Side-chain substitutions in a minibinder against an HPt domain

The target is an HPt domain-containing protein from Bacillota, and the sequence shown may be just one domain of it.

Target sequence: MQTFKEIFEAYGADYETTMERFMGSEETYREFLDMLFDDDNLANLGEAIESGNLDMAFEAAHTLKGVAGNMGLKRLYEAVCDMVDPLRRREQRNDYDVLYESVKTEFHEVDKLRQSLKKGERI

The binder is a 64-residue miniprotein that meets the target mainly through its strands.

Starting binder sequence: MLIELDVDEAEVEREDDDHLTLRVVDRPPDVPSPSIVRVRYDGRVYEALVRRDGDALYIYAQFA

Here is the predicted structure of the unmutated complex.
């Protein structure tokens, strides 16, 4: 069985820097991580891209950026930033769907991290 | 269903260049816990995670 720190760092995230933000509370972090997967922002982003609603797309992406940044989820953060930057300017682009697929890929990798953290933490 | 908060008074638990952790004890906002909110504090806007713990609301914010 691996510790939270070992699993978090195997994913590639910086445990010390991230957990300092949450005052060392792994329980708090787990609650936010679970909330991320109960939240509608990823789906809302996808729907906004499909409908061409760049205002809604920006808001959903900007929210995901804030969550990913707060939680030290670097790869998800970077994938979301690739969407947020042009969406902030409301740029018309043909590749938002490709960028969104990258966000979904990293979101699924975070879900794998989340599941690993649940399995590694036995009481 | 964006939740926006104006926070006037809070204890700063941690602060660095990009992140701010606030603790609100006196009349904390009635928001879901955990949740994602947008927070205005000290004239700046943040994207934030919020969690209630006892009588306090903790706000984990990143500059917007």
């Amino acid at each position: 069985m691996q510790t939270f720190k070992e699993i978090f760092e195997a994913y590639g995230a910086d445990y010390e820097t991230t957990m300092e933000r949450f005052m060392g509370s792994e329980e708090t972090y787990r609650e936010f991580l679970d909330m991320l997967f109960d939240d509608d922002n990823l789906a809302n982003l996808g729907e906004a891209i499909e409908s061409g609603n760049l205002d809604m797309a920006f808001e959903a992406a900007h929210t995901l950026k804030g969550v990913a940044g707060n939680m030290g989820l670097k790869r998800l953060y970077e994938a979301v930033c690739d969407m947020v930057d042009p969406l902030r300017r409301r740029e018309q682009r043909n590749d938002y769907d490709v960028l969104y697929e990258s966000v979904k890929t990293e979101f699924h990798e975070v879900d794998k991290l989340r599941q690993s953290l649940k399995k590694g933490e036995r009481i | 269903m964006l939740i926006e908060l104006d926070v006037d008074e809070a204890e700063v638990e941690r602060e660095d260049d990009d992140h701010l952790t606030l603790r609100v004890v006196d009349r904390p906002p009635d928001v879901p816990s955990p949740s994602i909110v947008r927070v205005r504090y000290d004239g700046r806007v943040y994207e934030a995670l919020v969690r209630r713990d006892g009588d306090a609301l903790y706000i984990y914010a990143q500059f917007a």

The site is mostly helical. On the target, F22, F32, M35, V67 and M71 offer nonpolar surface, as does M23 in a loop, while G66 and G69 leave the helix backbone accessible. Polar target residues include E20, R21, E27, T28, E31, E59, H62 and N70. All structures and outcomes here come from prediction, and none has been confirmed by experiment. Each round makes substitutions in the baseline, the best binder so far, and is compared with it.

Round 1 makes S35->E and R51->I, and the design ranks far lower, with no reliable binding pose. In the baseline, binder S35 only grazes target M35, but R51 hydrogen bonds to target T28, forms a salt bridge with E31 and lies against F32. Isoleucine cannot make those polar bonds, and glutamate brings charge near nonpolar surface, so either could be responsible.

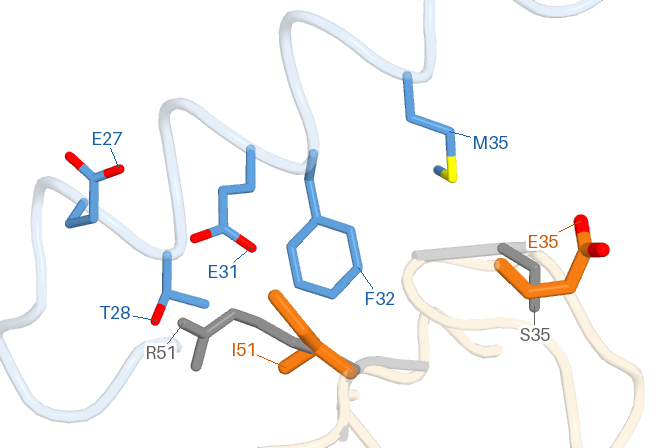
R51->I and S35->E near target T28, E31, F32 and M35, with old side chains gray, new ones orange and target residues blue. These views use one predicted model apiece and draw its polar contacts as dashes; the description keeps to bonds found in a majority of the models.

Round 2 pairs I36->V with Y60->R. Computed binding drops sharply, and again no dependable pose emerges. Binder I36 rests on target M35, T63 and V67, while Y60 covers target R21, F22, T28 and F32. Valine is a modest trim, whereas arginine replaces a ring with a positive charge beside target R21, making it the likelier cause.

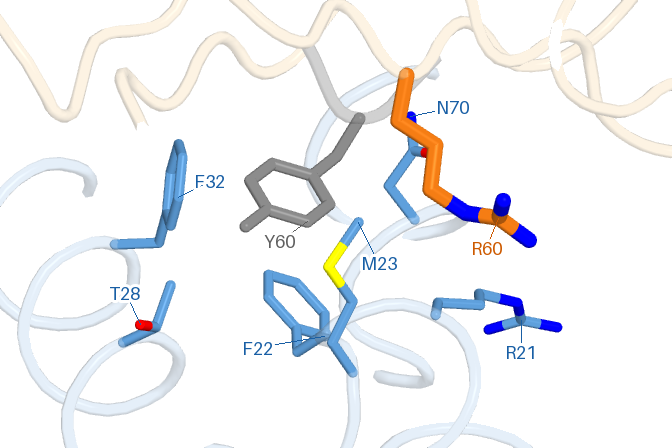
Y60->R with target R21, F22, T28 and F32.

With E47->D and Q62->M in round 3, the modelled interface improves greatly. The shorter D47 keeps its hydrogen bonds to target H62 and N70 and its contact with G66. Binder M62 gives up glutamine's hydrogen bond to the target N70 backbone and lies against G69 and N70, where a flexible nonpolar chain may fit well. Binder R38 trades its salt bridge with target E59 for a hydrogen bond to H62, and Y60 loses its backbone bond to N70. The credit cannot be divided, and both substitutions enter the baseline.

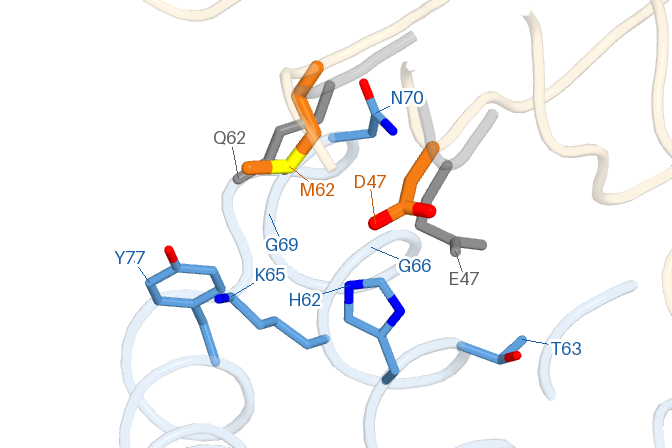
Q62->M and E47->D with target H62, G66, G69 and N70.

Round 4 combines M1->R, R51->F and A61->T, which are expected to hurt badly and leave the pose unresolved. Binder M1 has no stable contact and A61 only brushes target N70. The clearest sacrifice is R51, since phenylalanine cannot replace its bonds to target T28 and E31, though the other changes may contribute.

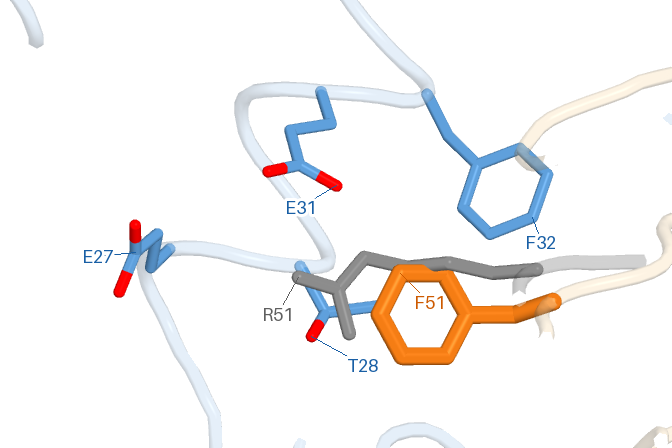
R51->F with target E27, T28, E31 and F32.

In round 5, P34->V and Y60->S send computed binding far down, and the binder cannot be placed with confidence. Its P34 sits in a loop against target F32 and M35, and its Y60 also touches F32. Serine removes a broad ring and valine loosens the loop, plausibly undermining the same nonpolar patch from both sides.

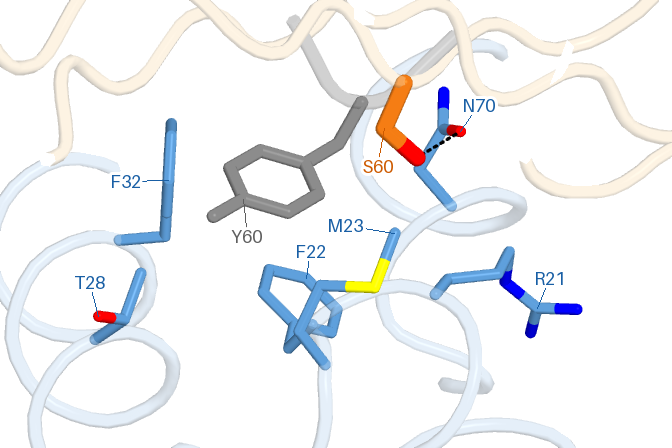
Y60->S with target F22, T28 and F32.

Round 6 introduces T21->R and I36->F, and the design ranks lower. The new binder arginine keeps threonine's bond to the target R21 backbone, adds one to the E20 backbone and reaches M23, which binder E13 no longer touches. Binder F36 keeps target T63 and V67 but exchanges M35 for G66. The ring may be too bulky here, and the added hydrogen bond does not rescue the pair.

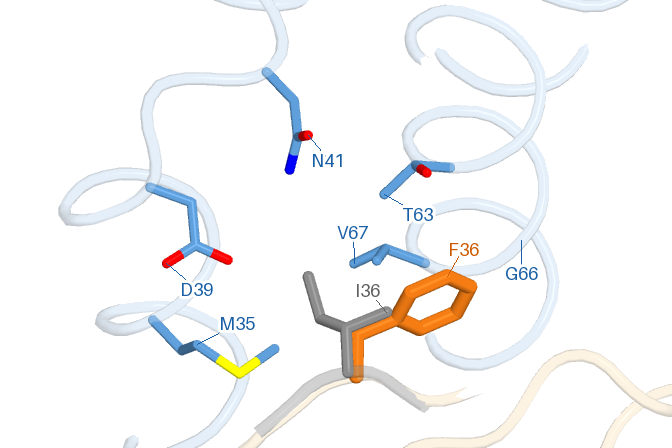
I36->F with target M35, T63, G66 and V67.

Under E13->D and M62->E in round 7, the modelled interface deteriorates markedly. Binder D13 still touches target M23, and E62 stays on G69 while hydrogen bonding to N70. Elsewhere, binder I36 loses target M35, D47 loses G66 and Y58 loses M23. Placing a charge against the helix backbone may cost more than the new bonds repay.

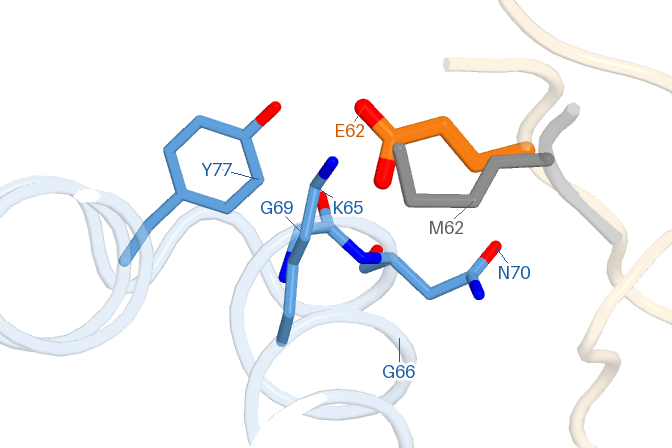
M62->E with target G66, G69 and N70.

Round 8 makes M1->N and P34->R, which are expected to hurt. Binder N1 gains only a glancing contact with target E59. R34 leaves proline's place on target F32 and M35 and lies against E31, where binder R51 loses its packing. Trading nonpolar contact for a second arginine near the same acid appears to be a poor exchange.

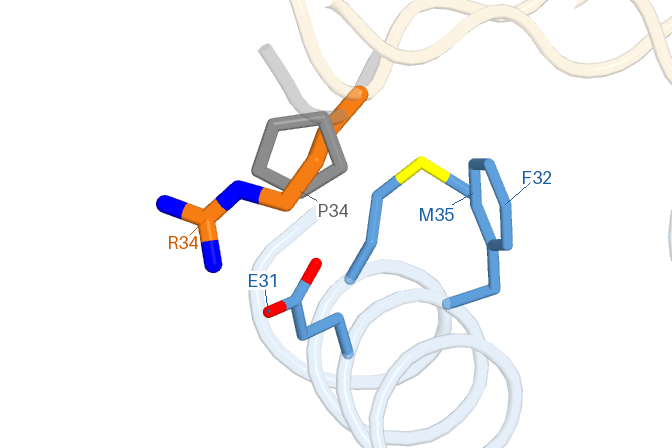
P34->R with target E31, F32 and M35.

Round 9 brings together E13->M, S35->L and V50->Y, and the design ranks much lower. Binder M13 keeps the contact with target M23, and Y50, like valine, scarcely reaches F32. Where serine had only light contact, L35 now presses on target M35, L36 and V67. Binder D47 packs against target H62, but R51 loses its bond to T28. The added bulk may shift the binder, although the contacts do not explain so large a fall.

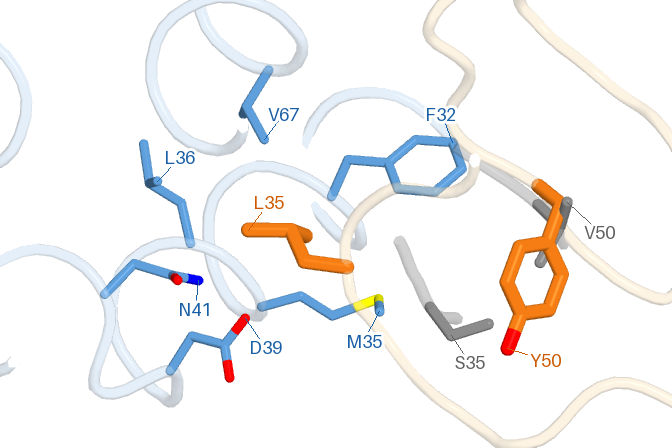
S35->L and V50->Y with target F32, M35, L36 and V67.

With H19->D and L49->V in round 10, computed binding goes down steeply and no trustworthy pose remains. Binder L49 reaches target F22, F32, V67, N70 and M71, a largely nonpolar hollow that the shorter valine may fail to fill. Aspartate also removes the H19 ring, which lies on target R21 and bonds to the G69 backbone.

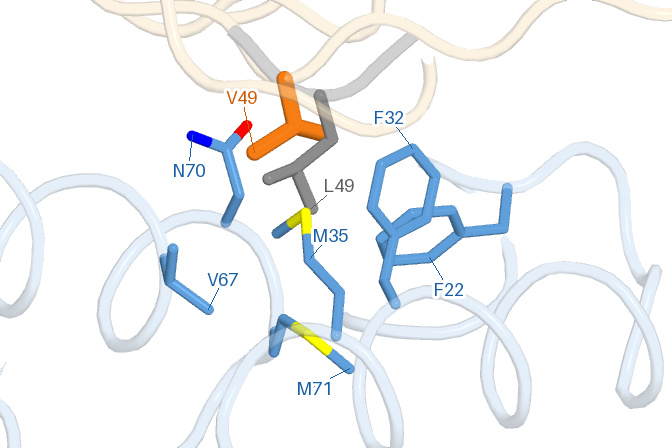
L49->V with target F22, F32, V67, N70 and M71.

Round 11 makes I36->A and Y60->F, and the modelled interface improves. Binder A36 only skims target M35 and V67, which isoleucine contacted firmly. F60 keeps tyrosine's contacts with target F22, T28 and F32 and adds M23, while binder R51 loses its bond to T28. A smaller residue at 36 may ease the fit, or a ring without a hydroxyl may suit its nonpolar neighbors. Both substitutions are carried forward.

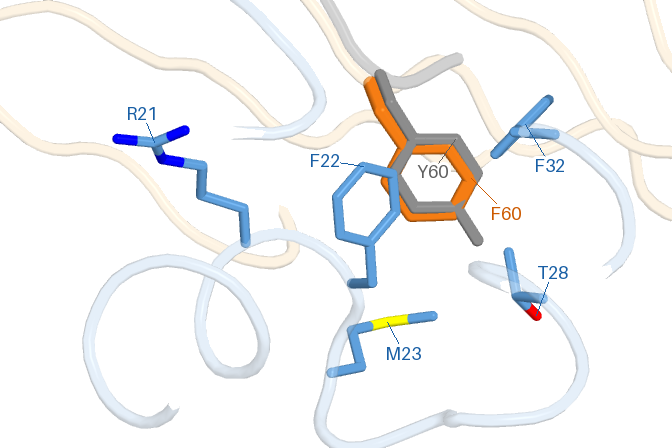
Y60->F with target F22, M23, T28 and F32.

H19->F and R51->K, in round 12, leave the ranking essentially level. Binder F19 lies on target R21 as histidine does. K51 preserves the salt bridge with target E31 and the packing on T28, E31 and F32, and restores the T28 hydrogen bond, while binder M62 loses contact with N70. Lysine seems an adequate stand-in for arginine, but the baseline stays.

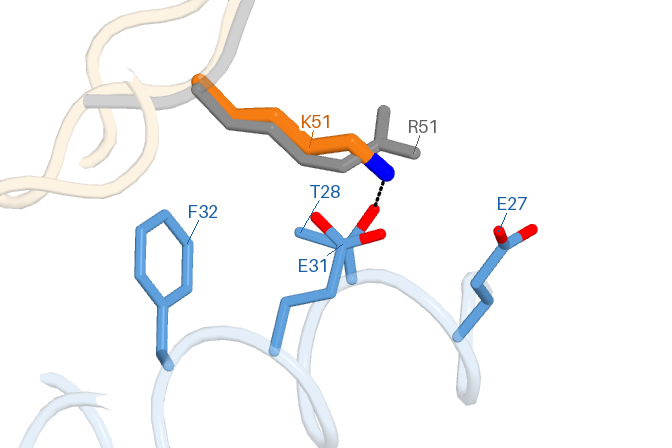
R51->K with target T28, E31 and F32.

Round 13 pairs L49->Y with R51->E, which are expected to hurt severely and yield no convincing pose. Tyrosine may overfill the hollow that binder L49 occupies among target F22, F32 and M71. Glutamate turns the salt bridge with target E31 into a likely repulsion. Either could be enough.

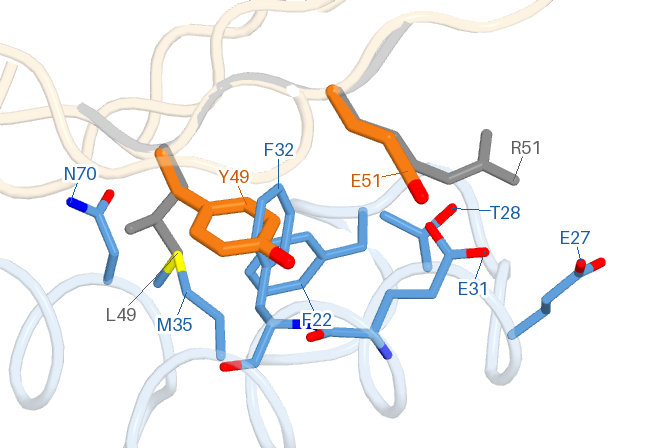
L49->Y and R51->E, laid onto the baseline's pose, with target F22, E31, F32 and N70.

In round 14, R38->T and F60->Y leave computed binding about unchanged, and neither is adopted. Binder T38 loses arginine's bond to target H62, and Y60 keeps F22, T28 and F32 but not M23. Unless the effects cancel, that bond is dispensable and either ring serves at 60, which hints that I36->A mattered more in round 11.

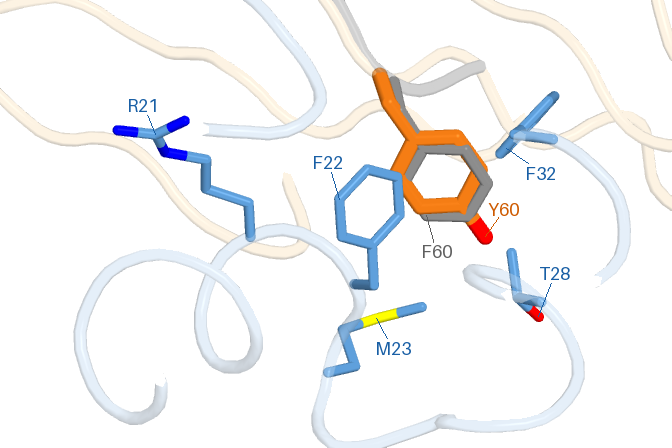
F60->Y with target F22, M23, T28 and F32.

Round 15 combines R14->Y, H19->F and A64->Q, and the design ranks higher. Binder Y14 gives up the salt bridge with target E20 but lies across both E20 and R21. F19 stays on R21, so aromatic rings now accompany that arginine, whose long chain and flat charged tip suit such partners. Binder Q64 just reaches target H62, and M62 loses contact with N70. Since H19->F brought no gain in round 12, Y14 is a plausible but unproven source of the improvement. All three join the baseline.

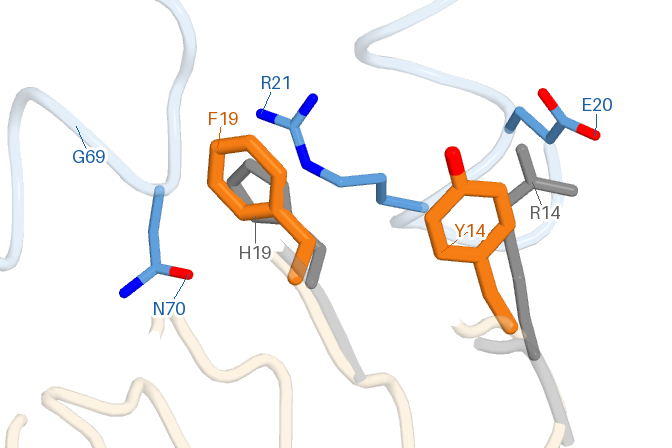
R14->Y and H19->F with target E20 and R21.

Round 16 makes E13->K and A36->P, with no appreciable change in the modelled interface. Binder K13 touches target M23 as glutamate does, suggesting that chain length matters more there than charge. The compact P36 sits more firmly than alanine on target M35 and T63, without evident benefit. The baseline is retained.

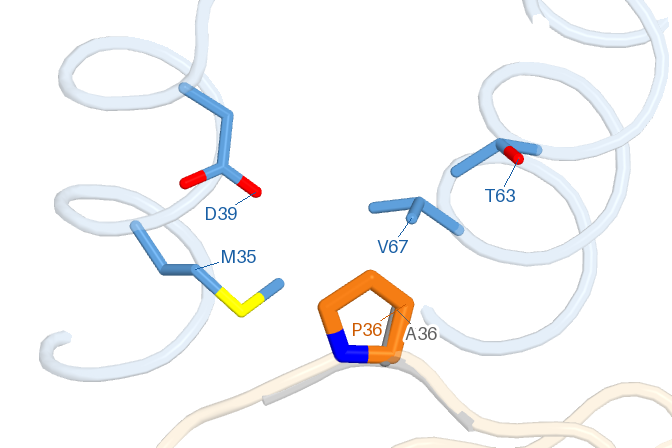
A36->P with target M35, T63 and V67.

After F19->L and S35->A in round 17, computed binding goes down a long way. Binder L19 still contacts target R21, and A35 grazes F32 and M35 as serine does. Binder Q64 gains a bond to target H62, but T21 loses M23, R51 loses a salt bridge with E27, and M62 loses Y77. Removing the ring or the hydroxyl may disturb the seating, though the local contacts give little explanation.

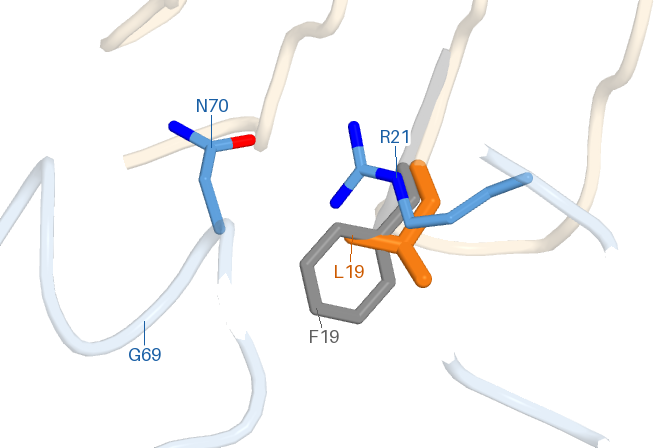
F19->L with target R21, G69 and N70.

Round 18 joins A36->P with R51->K, and the design ranks about the same, so the baseline stands. Binder P36 again settles on target M35 and T63. K51 keeps the salt bridge with target E31 and exchanges arginine's bridge to E27 for a hydrogen bond to T28. Both substitutions again appear tolerated.

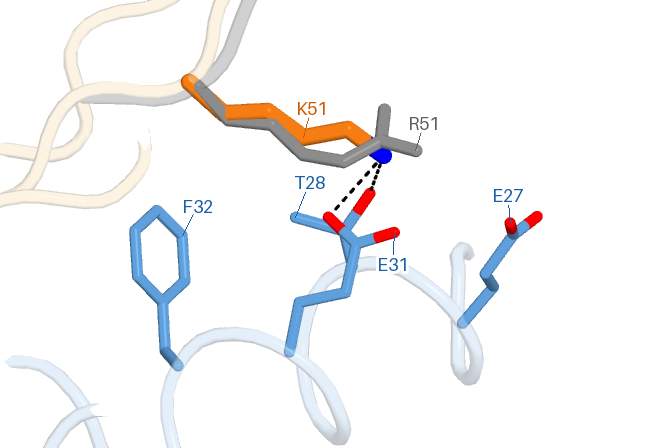
R51->K with target E27, T28, E31 and F32.

Round 19 makes E13->D, Y14->S and R38->K, and the modelled interface deteriorates. Binder K38 keeps the bond to target H62, but D13 now scarcely reaches M23, and S14 loses R21 and only brushes E20. Shortening these neighboring side chains probably uncovers this edge of the site.

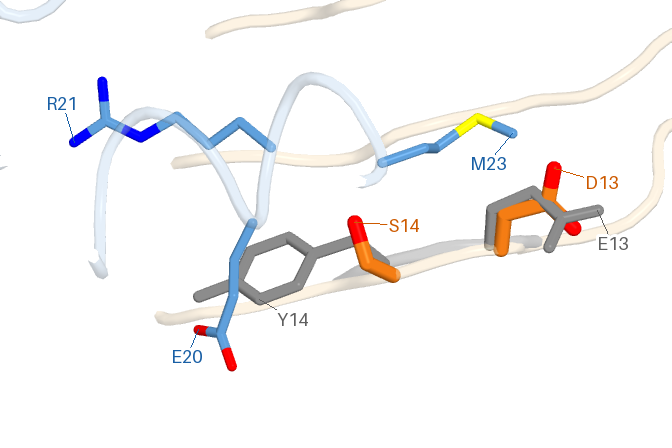
Y14->S and E13->D with target E20, R21 and M23.

The best design overall is the baseline from round 15, carrying R14->Y, H19->F, I36->A, E47->D, Y60->F, Q62->M and A64->Q. It ranks far above the start, and its interface is predicted with confidence.

Final binder sequence: MLIELDVDEAEVEYEDDDFLTLRVVDRPPDVPSPSAVRVRYDGRVYDALVRRDGDALYIFAMFQ

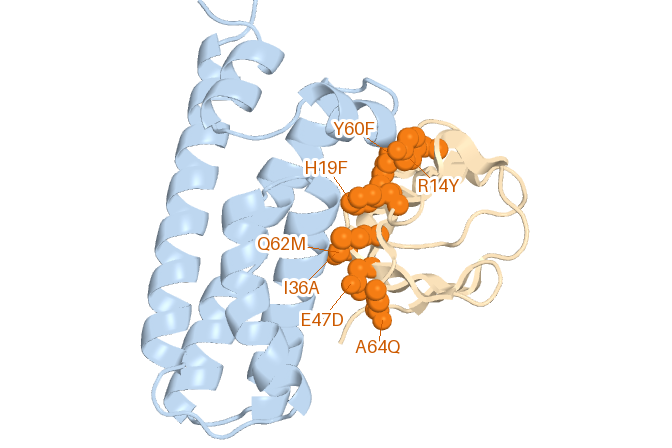
The whole final complex, with the target pale blue, the binder pale orange and side chains that differ from the start as orange spheres.

The predictions favor a binder that covers the nonpolar patch around target F32 with leucine at 49, phenylalanine or tyrosine at 60 and proline at 34. Beside it, binder position 51 suits arginine or lysine, which can pair with target E31. Along the target helix from H62 to N70, they favor aspartate at binder 47 together with methionine at 62. Around target E20, R21 and M23, they favor aromatic rings at binder 14 and 19 and a long side chain at 13. Binder position 36 does best with something compact, such as alanine or proline, and 38 appears permissive.

Because every round changes several residues, the warnings are inferences. The predictions argue against removing the positive charge at binder 51, resizing L49, losing the rings at 14, 19 or 60, placing charge at 34 or 62, replacing S35, or putting a large ring at 36. On this target, close fit appears to count for more than additional hydrogen bonds.